Side-chain swaps in a minibinder against a bacterial aldolase

The target was a putative bacterial 4-hydroxy-4-methyl-2-oxoglutarate aldolase.

Target sequence: MIEQQFDFENLKGRLYTAVLSDVLDSMGYRNQAMLPFVRPLSEEWTMFGRARTGYFMNTFSVAPGENPYEHEIALIDDLKPDDVVVLGCDGPTTRIAPWGELLSTASQYRGAVGCVTDGLVRDIRYIRKLNFPVFHGGIGPLDSQGRGKMMNYDLPIQCAGVMVRPNDLVFGDADGVIVIPIEIAAQVIEQSLQKVESENHTRQELARGLLLQDVYKKYGVL

Starting binder sequence: MSELAQEAKEEIQEVIEEALDGNSEAFEVKATQESEDIYSFKIYLAEGVEFDYEEVLDDLLDIQEEFQDEGIILLIQMMPAPPQ

A model of the two together, with the target as the first chain:
Amino acid sequence: MIEQQFDFENLKGRLYTAVLSDVLDSMGYRNQAMLPFVRPLSEEWTMFGRARTGYFMNTFSVAPGENPYEHEIALIDDLKPDDVVVLGCDGPTTRIAPWGELLSTASQYRGAVGCVTDGLVRDIRYIRKLNFPVFHGGIGPLDSQGRGKMMNYDLPIQCAGVMVRPNDLVFGDADGVIVIPIEIAAQVIEQSLQKVESENHTRQELARGLLLQDVYKKYGVL
Amino acid sequence: MSELAQEAKEEIQEVIEEALDGNSEAFEVKATQESEDIYSFKIYLAEGVEFDYEEVLDDLLDIQEEFQDEGIILLIQMMPAPPQ
Repeated sequence: MIEQQFDFENLKGRLYTAVLSDVLDSMGYRNQAMLPFVRPLSEEWTMFGRARTGYFMNTFSVAPGENPYEHEIALIDDLKPDDVVVLGCDGPTTRIAPWGELLSTASQYRGAVGCVTDGLVRDIRYIRKLNFPVFHGGIGPLDSQGRGKMMNYDLPIQCAGVMVRPNDLVFGDADGVIVIPIEIAAQVIEQSLQKVESENHTRQELARGLLLQDVYKKYGVL
Repeated sequence: MSELAQEAKEEIQEVIEEALDGNSEAFEVKATQESEDIYSFKIYLAEGVEFDYEEVLDDLLDIQEEFQDEGIILLIQMMPAPPQ
């Protein structure tokens, strides 16, 4: 697959999950938003990047001599700039807590721009101090050892009801997380930027007092 | 349970049974309707069961994608054996 290049930092400042979702809907992709129980640790955070996926399965023990973190270590040590870590834990869950401060620190150093999981996240005070975007399926203090194990990484997964393939684009903001299939990402971004421009004009007219009915009749949008 | 959700359950059961070499007694699939368009499936595995999780995961994702095209989200969760 030929890697597409995106200026994620620039696009992050110009796009948002709602406009991306609207464009995806218009193209027939109606299930690209993670279920709403996935929330950002800070509503001011945005993230936009390429998916690096990991799958966690429920476990109840660690075999003698096993490193239960081996795939986590391999994934995090291999992160590249603009990567977003996506951890499928078959959430919602009360058991699997795949993410905390140490993985956030290591990921940030590698240039990763965030993490999203349908599992639990801990160390939230320290993660907030790092200012590393994390979107979570709940907050709890548990360690994953003996409760869940990353079975593999960089494979197709489901996370909070959405299929995520490696290199799909992942956008997160205060409203949630949207996943853009890499095959259509350039078109989705282009159409979303155009829609943002139209909405900016509409917003200015509404702020000047135009009635919603008149704006809708003129532009066909709300 | 809708007709599509019953079809999904049967497809999930077939994937797991095949992964367990036909051992239909080594697992149970329980379905719960979460909403009109969302069904949760918990796959309870017998103690000590092992299987090729990558092959199973890939097959389950194909099922999830198929049913999303029909407007149904399948949440599928592997569950260890319940404590007795």

All structures and binding effects described here came from computation, not measurement.

1. The starting binder served as the first parent sequence. Its second helix received leucine in place of Glu54, phenylalanine in place of Leu61, lysine in place of Glu65 and threonine in place of Gln68. On the target, the old residues had respectively hydrogen-bonded to Asn152, rested against Pro156 to Gln158 and Met163, formed a salt bridge with Arg165, and touched Asn31. With these swaps introduced, predicted affinity fell sharply. No reliable binding arrangement emerged, so contacts could not explain the loss.

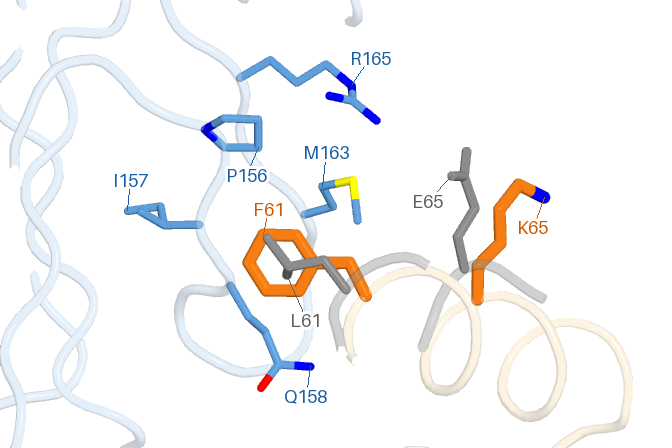
Phenylalanine in place of Leu61 and lysine in place of Glu65 (old side chains gray, new orange), with target Pro156, Met163 and Arg165 in blue. These views use one predicted model apiece and draw its polar contacts as dashes; only those that persist from model to model count as bonds in the text.

2. This trial put phenylalanine in place of Tyr53 in the second helix and isoleucine in place of Leu75 in the third strand. The tyrosine had lain against target Met57 and Met151, hydrogen-bonding to the latter's backbone, while the leucine touched target Leu35. Introduced into the binder, the pair gave a lower computed affinity. Both kept their nonpolar contacts and the ring also reached target Tyr55, but the hydrogen bond vanished with the hydroxyl, which may have contributed.

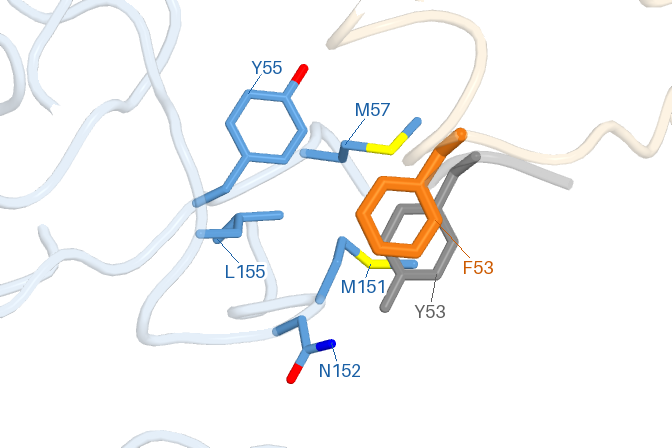
Phenylalanine in place of Tyr53, with target Tyr55, Met57 and Met151.

3. Asparagine went in place of Glu54, a hydrogen-bond partner of target Asn152, and arginine in place of third-strand Ile76, which had grazed target Asp90 and Gln158. The variant was predicted to bind less strongly. Asparagine preserved the bond and arginine remained peripheral, so the contacts offered no clear cause.

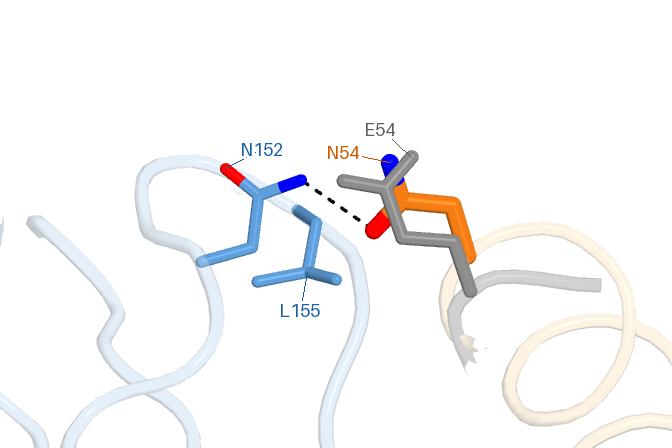
Asparagine in place of Glu54, with target Asn152 and Leu155.

4. The second helix took threonine in place of Tyr53, which had covered target Met57 and Met151, and tryptophan in place of Leu57, which had met target Tyr55 and Leu155. With both introduced, modelled affinity dropped steeply. Threonine scarcely reached the methionines, and tryptophan retained only target Tyr55. Added bulk at one position apparently could not replace packing lost a turn away.

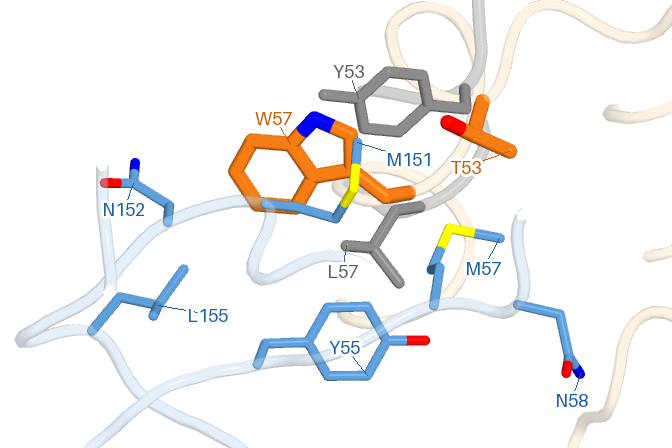
Tryptophan in place of Leu57 and threonine in place of Tyr53, with target Tyr55, Met57 and Met151.

5. The same helix received glutamine in place of Leu57, histidine in place of Gln64, tyrosine in place of Glu65 and methionine in place of Gln68. Their target partners had been, in order, the Tyr55 and Leu155 pair, Gln158, Arg165 and Asn31. Together the swaps gave a much poorer predicted affinity. The binder docked differently, with the glutamine on target Met151, the histidine and methionine at target Pro156, and the tyrosine at target Asn152 and Leu155. Losing both a hydrophobic side chain and a salt bridge may have undermined the original fit.

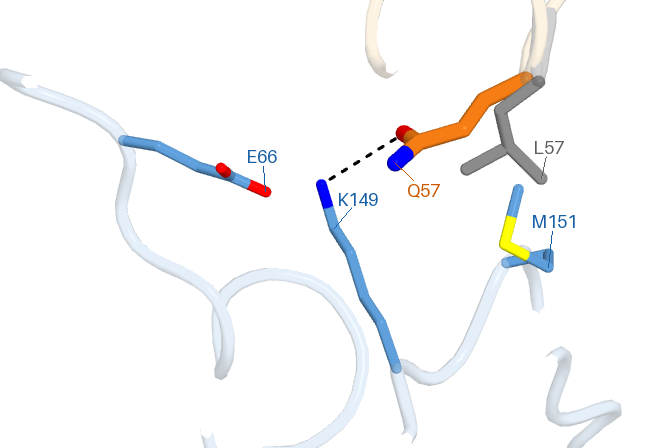
Glutamine in place of Leu57, with target Glu66, Lys149 and Met151.

6. This trial combined aspartate in place of Glu25, tyrosine in place of Gln68, phenylalanine in place of Met78 and glutamate in place of Met79. Binder Gln68 had touched target Asn31, while third-strand Met78 met target Met57 and bonded through its backbone to target Asn58. In the binder's loops, Glu25 had no lasting contact and Met79 only brushed target Asn58. The variant was predicted to bind more strongly, and all four swaps entered the parent sequence. In a shifted pose, the tyrosine hydrogen-bonded to the backbone of target Asn31 and lay against target Val162 and Met163. The phenylalanine kept the backbone bond and reached target Phe60, and binder Glu54 gained a salt bridge to target Lys149. Since the loop swaps made little contact, the two rings covering nonpolar surface seemed the likelier contributors, though neither was tested alone.

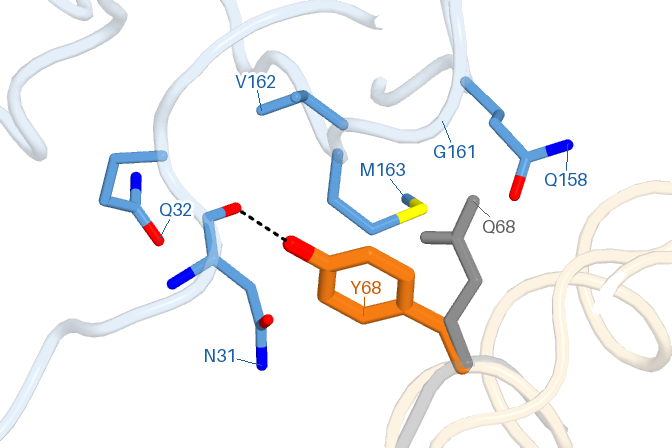
Tyrosine in place of Gln68, with target Asn31, Val162 and Met163.

7. The new parent sequence received tyrosine in place of Leu60, proline in place of Glu65, isoleucine in place of Tyr68 and methionine in place of Leu75. On the target, the first had grazed Met57, the second engaged Met163 and Arg165, the third spanned Asn31, Val162 and Met163, and the fourth touched Asp90. With these introduced, computed affinity fell greatly. The binder moved, bringing the isoleucine to target Pro156 and the methionine to target Tyr55, Ile157 and Gln158. Proline, which cannot donate a backbone hydrogen bond, found no steady partner and may have strained the second helix.

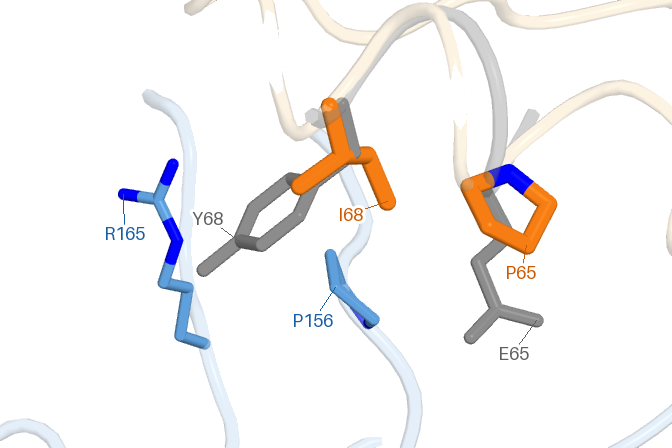
Isoleucine in place of Tyr68 and proline in place of Glu65, with target Pro156 and Arg165.

8. Next came glutamate in place of Asp58, aspartate in place of Leu74, histidine in place of Gln77 and tryptophan in place of Glu79. In the binder's third strand, the Leu74 backbone had bonded to target Gln158, and Gln77 to the backbone of target Asp90; the other two made only glancing contacts. Introduced together, the swaps severely compromised predicted affinity. Both hydrogen bonds disappeared, although histidine still touched target Asp90, suggesting that the strand had lost part of its anchorage.

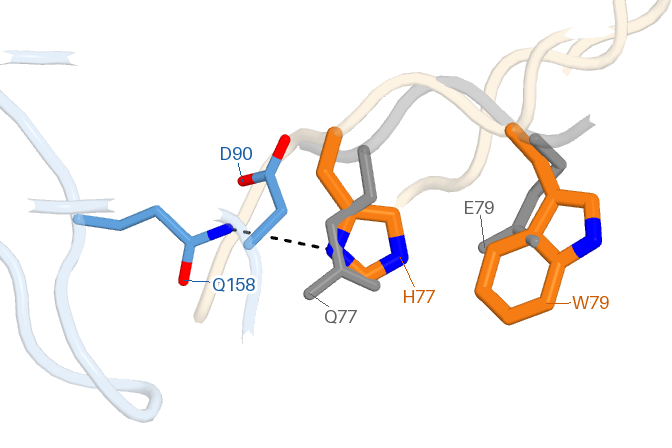
Histidine in place of Gln77 and tryptophan in place of Glu79, with target Asp90 and Gln158.

9. The binder took glutamine in place of first-strand Glu34, phenylalanine in place of Leu75, leucine in place of Phe78 and methionine in place of Glu79. The glutamates had made little contact, whereas binder Leu75 touched target Asp90 and Phe78 met target Asn58 and Phe60. The variant was expected to bind far less strongly. The pose shifted, with the new glutamine and phenylalanine both at target Gln158. The new leucine kept the backbone bond to target Asn58 but missed Phe60, so lost aromatic packing was one plausible cost.

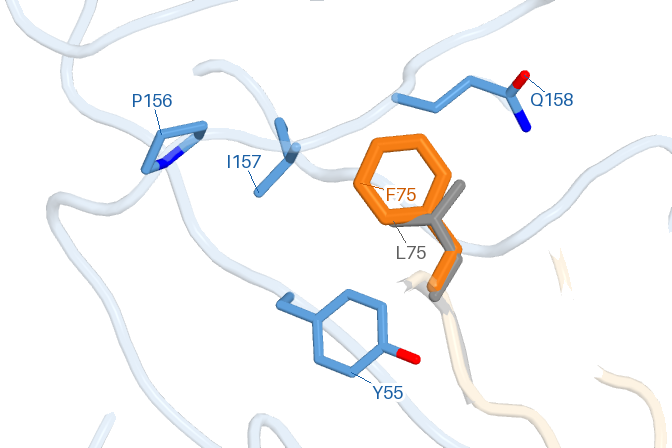
Phenylalanine in place of Leu75, with target Ile157 and Gln158.

10. The second helix received phenylalanine in place of Tyr53, histidine in place of Glu54, threonine in place of Leu57 and lysine in place of Leu60. The first three had surrounded target Met151, with the glutamate also bonding to target His71 and Lys149; the fourth had skimmed target Met57. With these swaps introduced, predicted affinity fell. The lysine gained a salt bridge to target Asp90, but binder Ile76 lost its backbone bond to that residue, and histidine held target Lys149 by only a hydrogen bond. The new charge pair apparently did not offset the other changes.

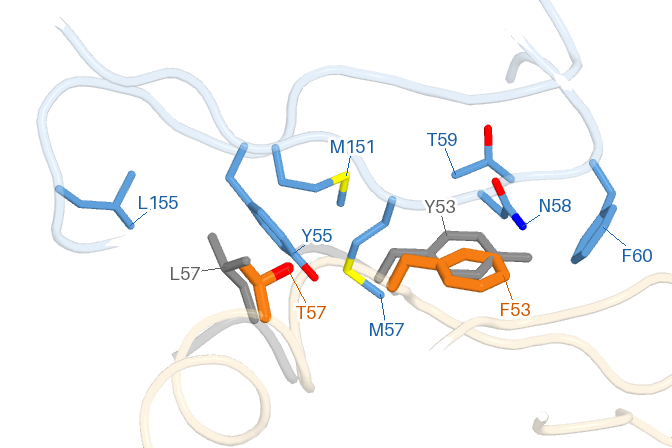
Phenylalanine in place of Tyr53 and threonine in place of Leu57, with target Tyr55, Met57 and Met151.

11. Asparagine went in place of Ala46, a loop residue without steady target contact, and lysine in place of Gln77, which had hydrogen-bonded to the backbone of target Asp90. Introduced into the binder, the pair improved computed affinity, and both joined the parent sequence. Lysine lay along target Asp90 and bonded to the backbones of both Asp90 and Pro92. Its flexible chain and charged amino group probably suited the carbonyl oxygens of this target loop. The asparagine found no partner, although an indirect contribution remained possible.

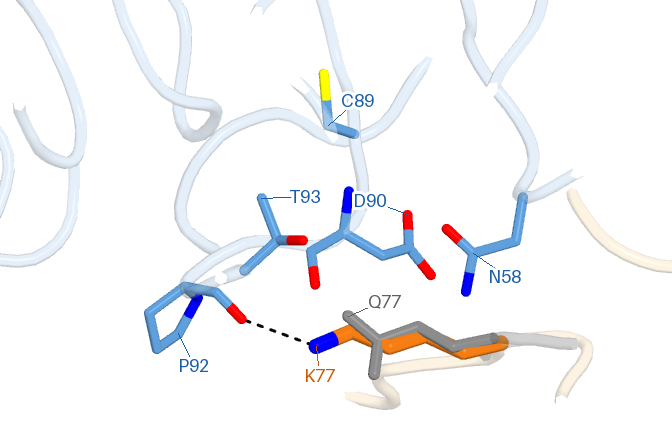
Lysine in place of Gln77, with target Asp90 and Pro92.

12. This trial put glutamate in place of Gln64 and phenylalanine in place of Ile76. Both old residues had hydrogen-bonded to target Asp90, the isoleucine through its backbone, and the glutamine also touched target Gln158. The variant was predicted to bind less strongly. Phenylalanine preserved the backbone bond, but glutamate replaced a hydrogen bond with a negative charge beside target Asp90, making repulsion a likely factor.

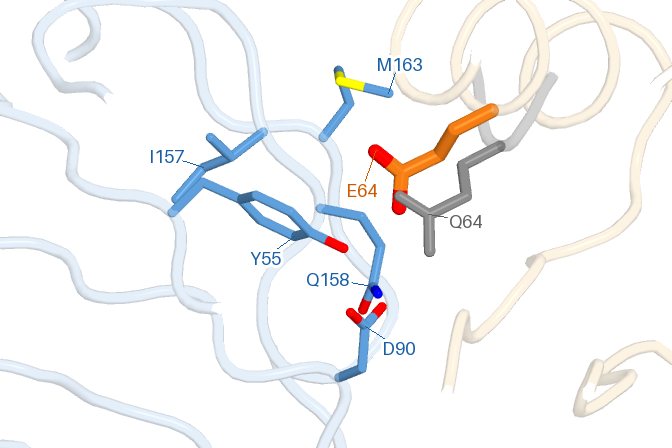
Glutamate in place of Gln64, with target Asp90 and Gln158.

13. Tyrosine went in place of Leu61, which had rested on target Tyr55 and Leu155, and glutamine in place of Tyr68, which by now bonded to target Asn31 and Gln32 and covered target Gly161 to Met163. With both introduced, modelled affinity fell sharply. Glutamine touched only target Asn31, and the binder shifted, setting the new tyrosine against target Pro156, Ile157, Met163 and Arg165. A ring two helical turns away apparently could not substitute for the one removed.

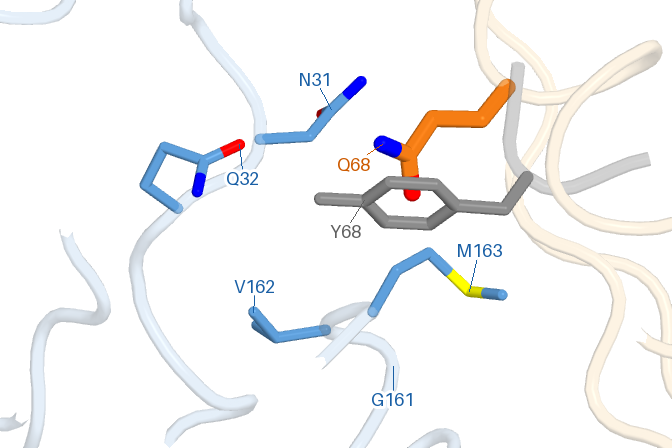
Glutamine in place of Tyr68, with target Asn31, Gln32 and Met163.

14. The third strand took arginine in place of Lys77, which had bonded to target Asp90 and Pro92, and tyrosine in place of Phe78, which had lain against target Met57 and Phe60. Introduced together, they gave a far lower predicted affinity. Their hydrogen bonds survived, but arginine lost the packing against target Asp90 and tyrosine that against target Phe60. These chemically conservative swaps may have spoiled a close fit.

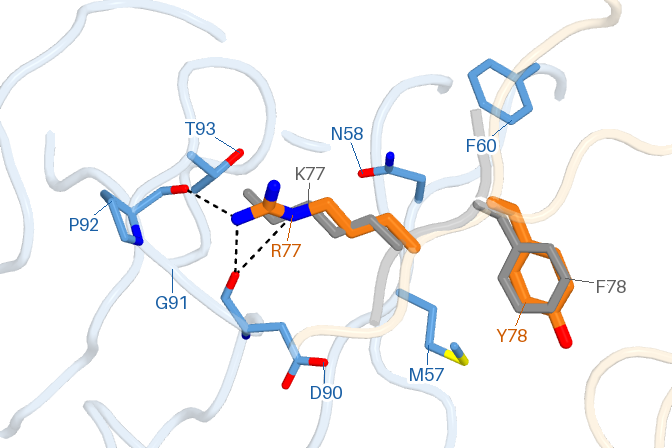
Arginine in place of Lys77 and tyrosine in place of Phe78, with target Phe60, Asp90 and Pro92.

15. The second helix received histidine in place of Tyr53, lysine in place of Glu54, asparagine in place of Asp58 and methionine in place of Leu60. The tyrosine had covered target Met57 and Met151, the glutamate had engaged target His71 and Met151 close to target Glu70, and the others were marginal. The variant was predicted to bind about as strongly, and the parent sequence was retained. Histidine still covered both methionines, suggesting that another polar ring could serve. Lysine made little contact, so relief from the like charge of target Glu70 perhaps balanced the lost interactions.

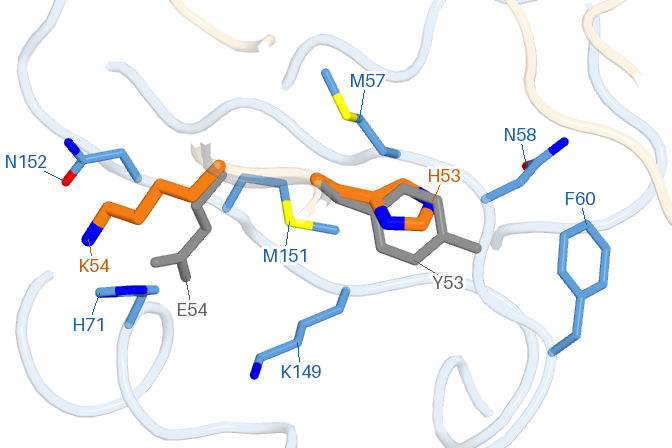
Histidine in place of Tyr53 and lysine in place of Glu54, with target Met57, His71 and Met151.

16. Isoleucine went in place of Glu65, which had touched target Met163, and histidine in place of Ile76, whose backbone had bonded to target Asp90. With these introduced, computed affinity dropped steeply. Isoleucine kept the methionine contact, but histidine bonded to target Tyr55 instead of Asp90 and the pose shifted, possibly pulling the third strand out of alignment.

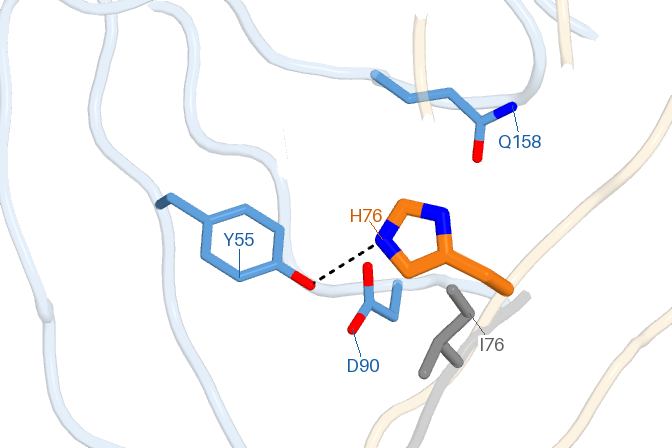
Histidine in place of Ile76, with target Tyr55, Asp90 and Gln158.

The best design was the parent sequence from trial 11, carrying Asp25, Asn46, Tyr68, Lys77, Phe78 and Glu79. Its interface was modelled with confidence, and it was predicted to bind far more strongly than the starting binder.

Final binder sequence: MSELAQEAKEEIQEVIEEALDGNSDAFEVKATQESEDIYSFKIYLNEGVEFDYEEVLDDLLDIQEEFYDEGIILLIKFEPAPPQ

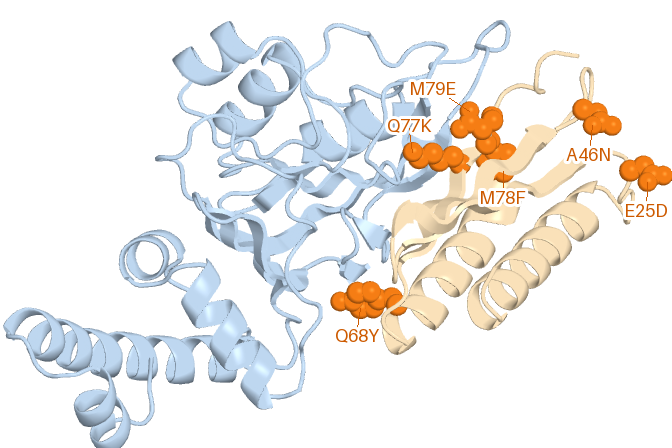
The final complex, with the target pale blue, the binder pale orange and side chains that differ from the start as orange spheres.

The predictions favored an interface carried by the binder's second helix and third strand. On the helix, they preferred tyrosine, or perhaps histidine, at position 53 over target Met57 and Met151, leucines at 57 and 61 against target Tyr55 and Leu155, neutral glutamine at 64 beside target Asp90, and tyrosine at 68 linking target Asn31 to Val162 and Met163. On the strand, they favored backbone hydrogen bonds from Leu74 and Ile76, lysine at 77 reaching the target's Asp90 to Pro92 loop, and phenylalanine at 78 against target Met57 and Phe60. Because swaps always came in groups, each preference remained an inference. On the same terms, the predictions argued against small or polar replacements for the helical leucines, a ring at 61, an acid at 64, proline within the helix, loss of the rings at 53, 68 and 78, and bulkier residues at 76 to 78.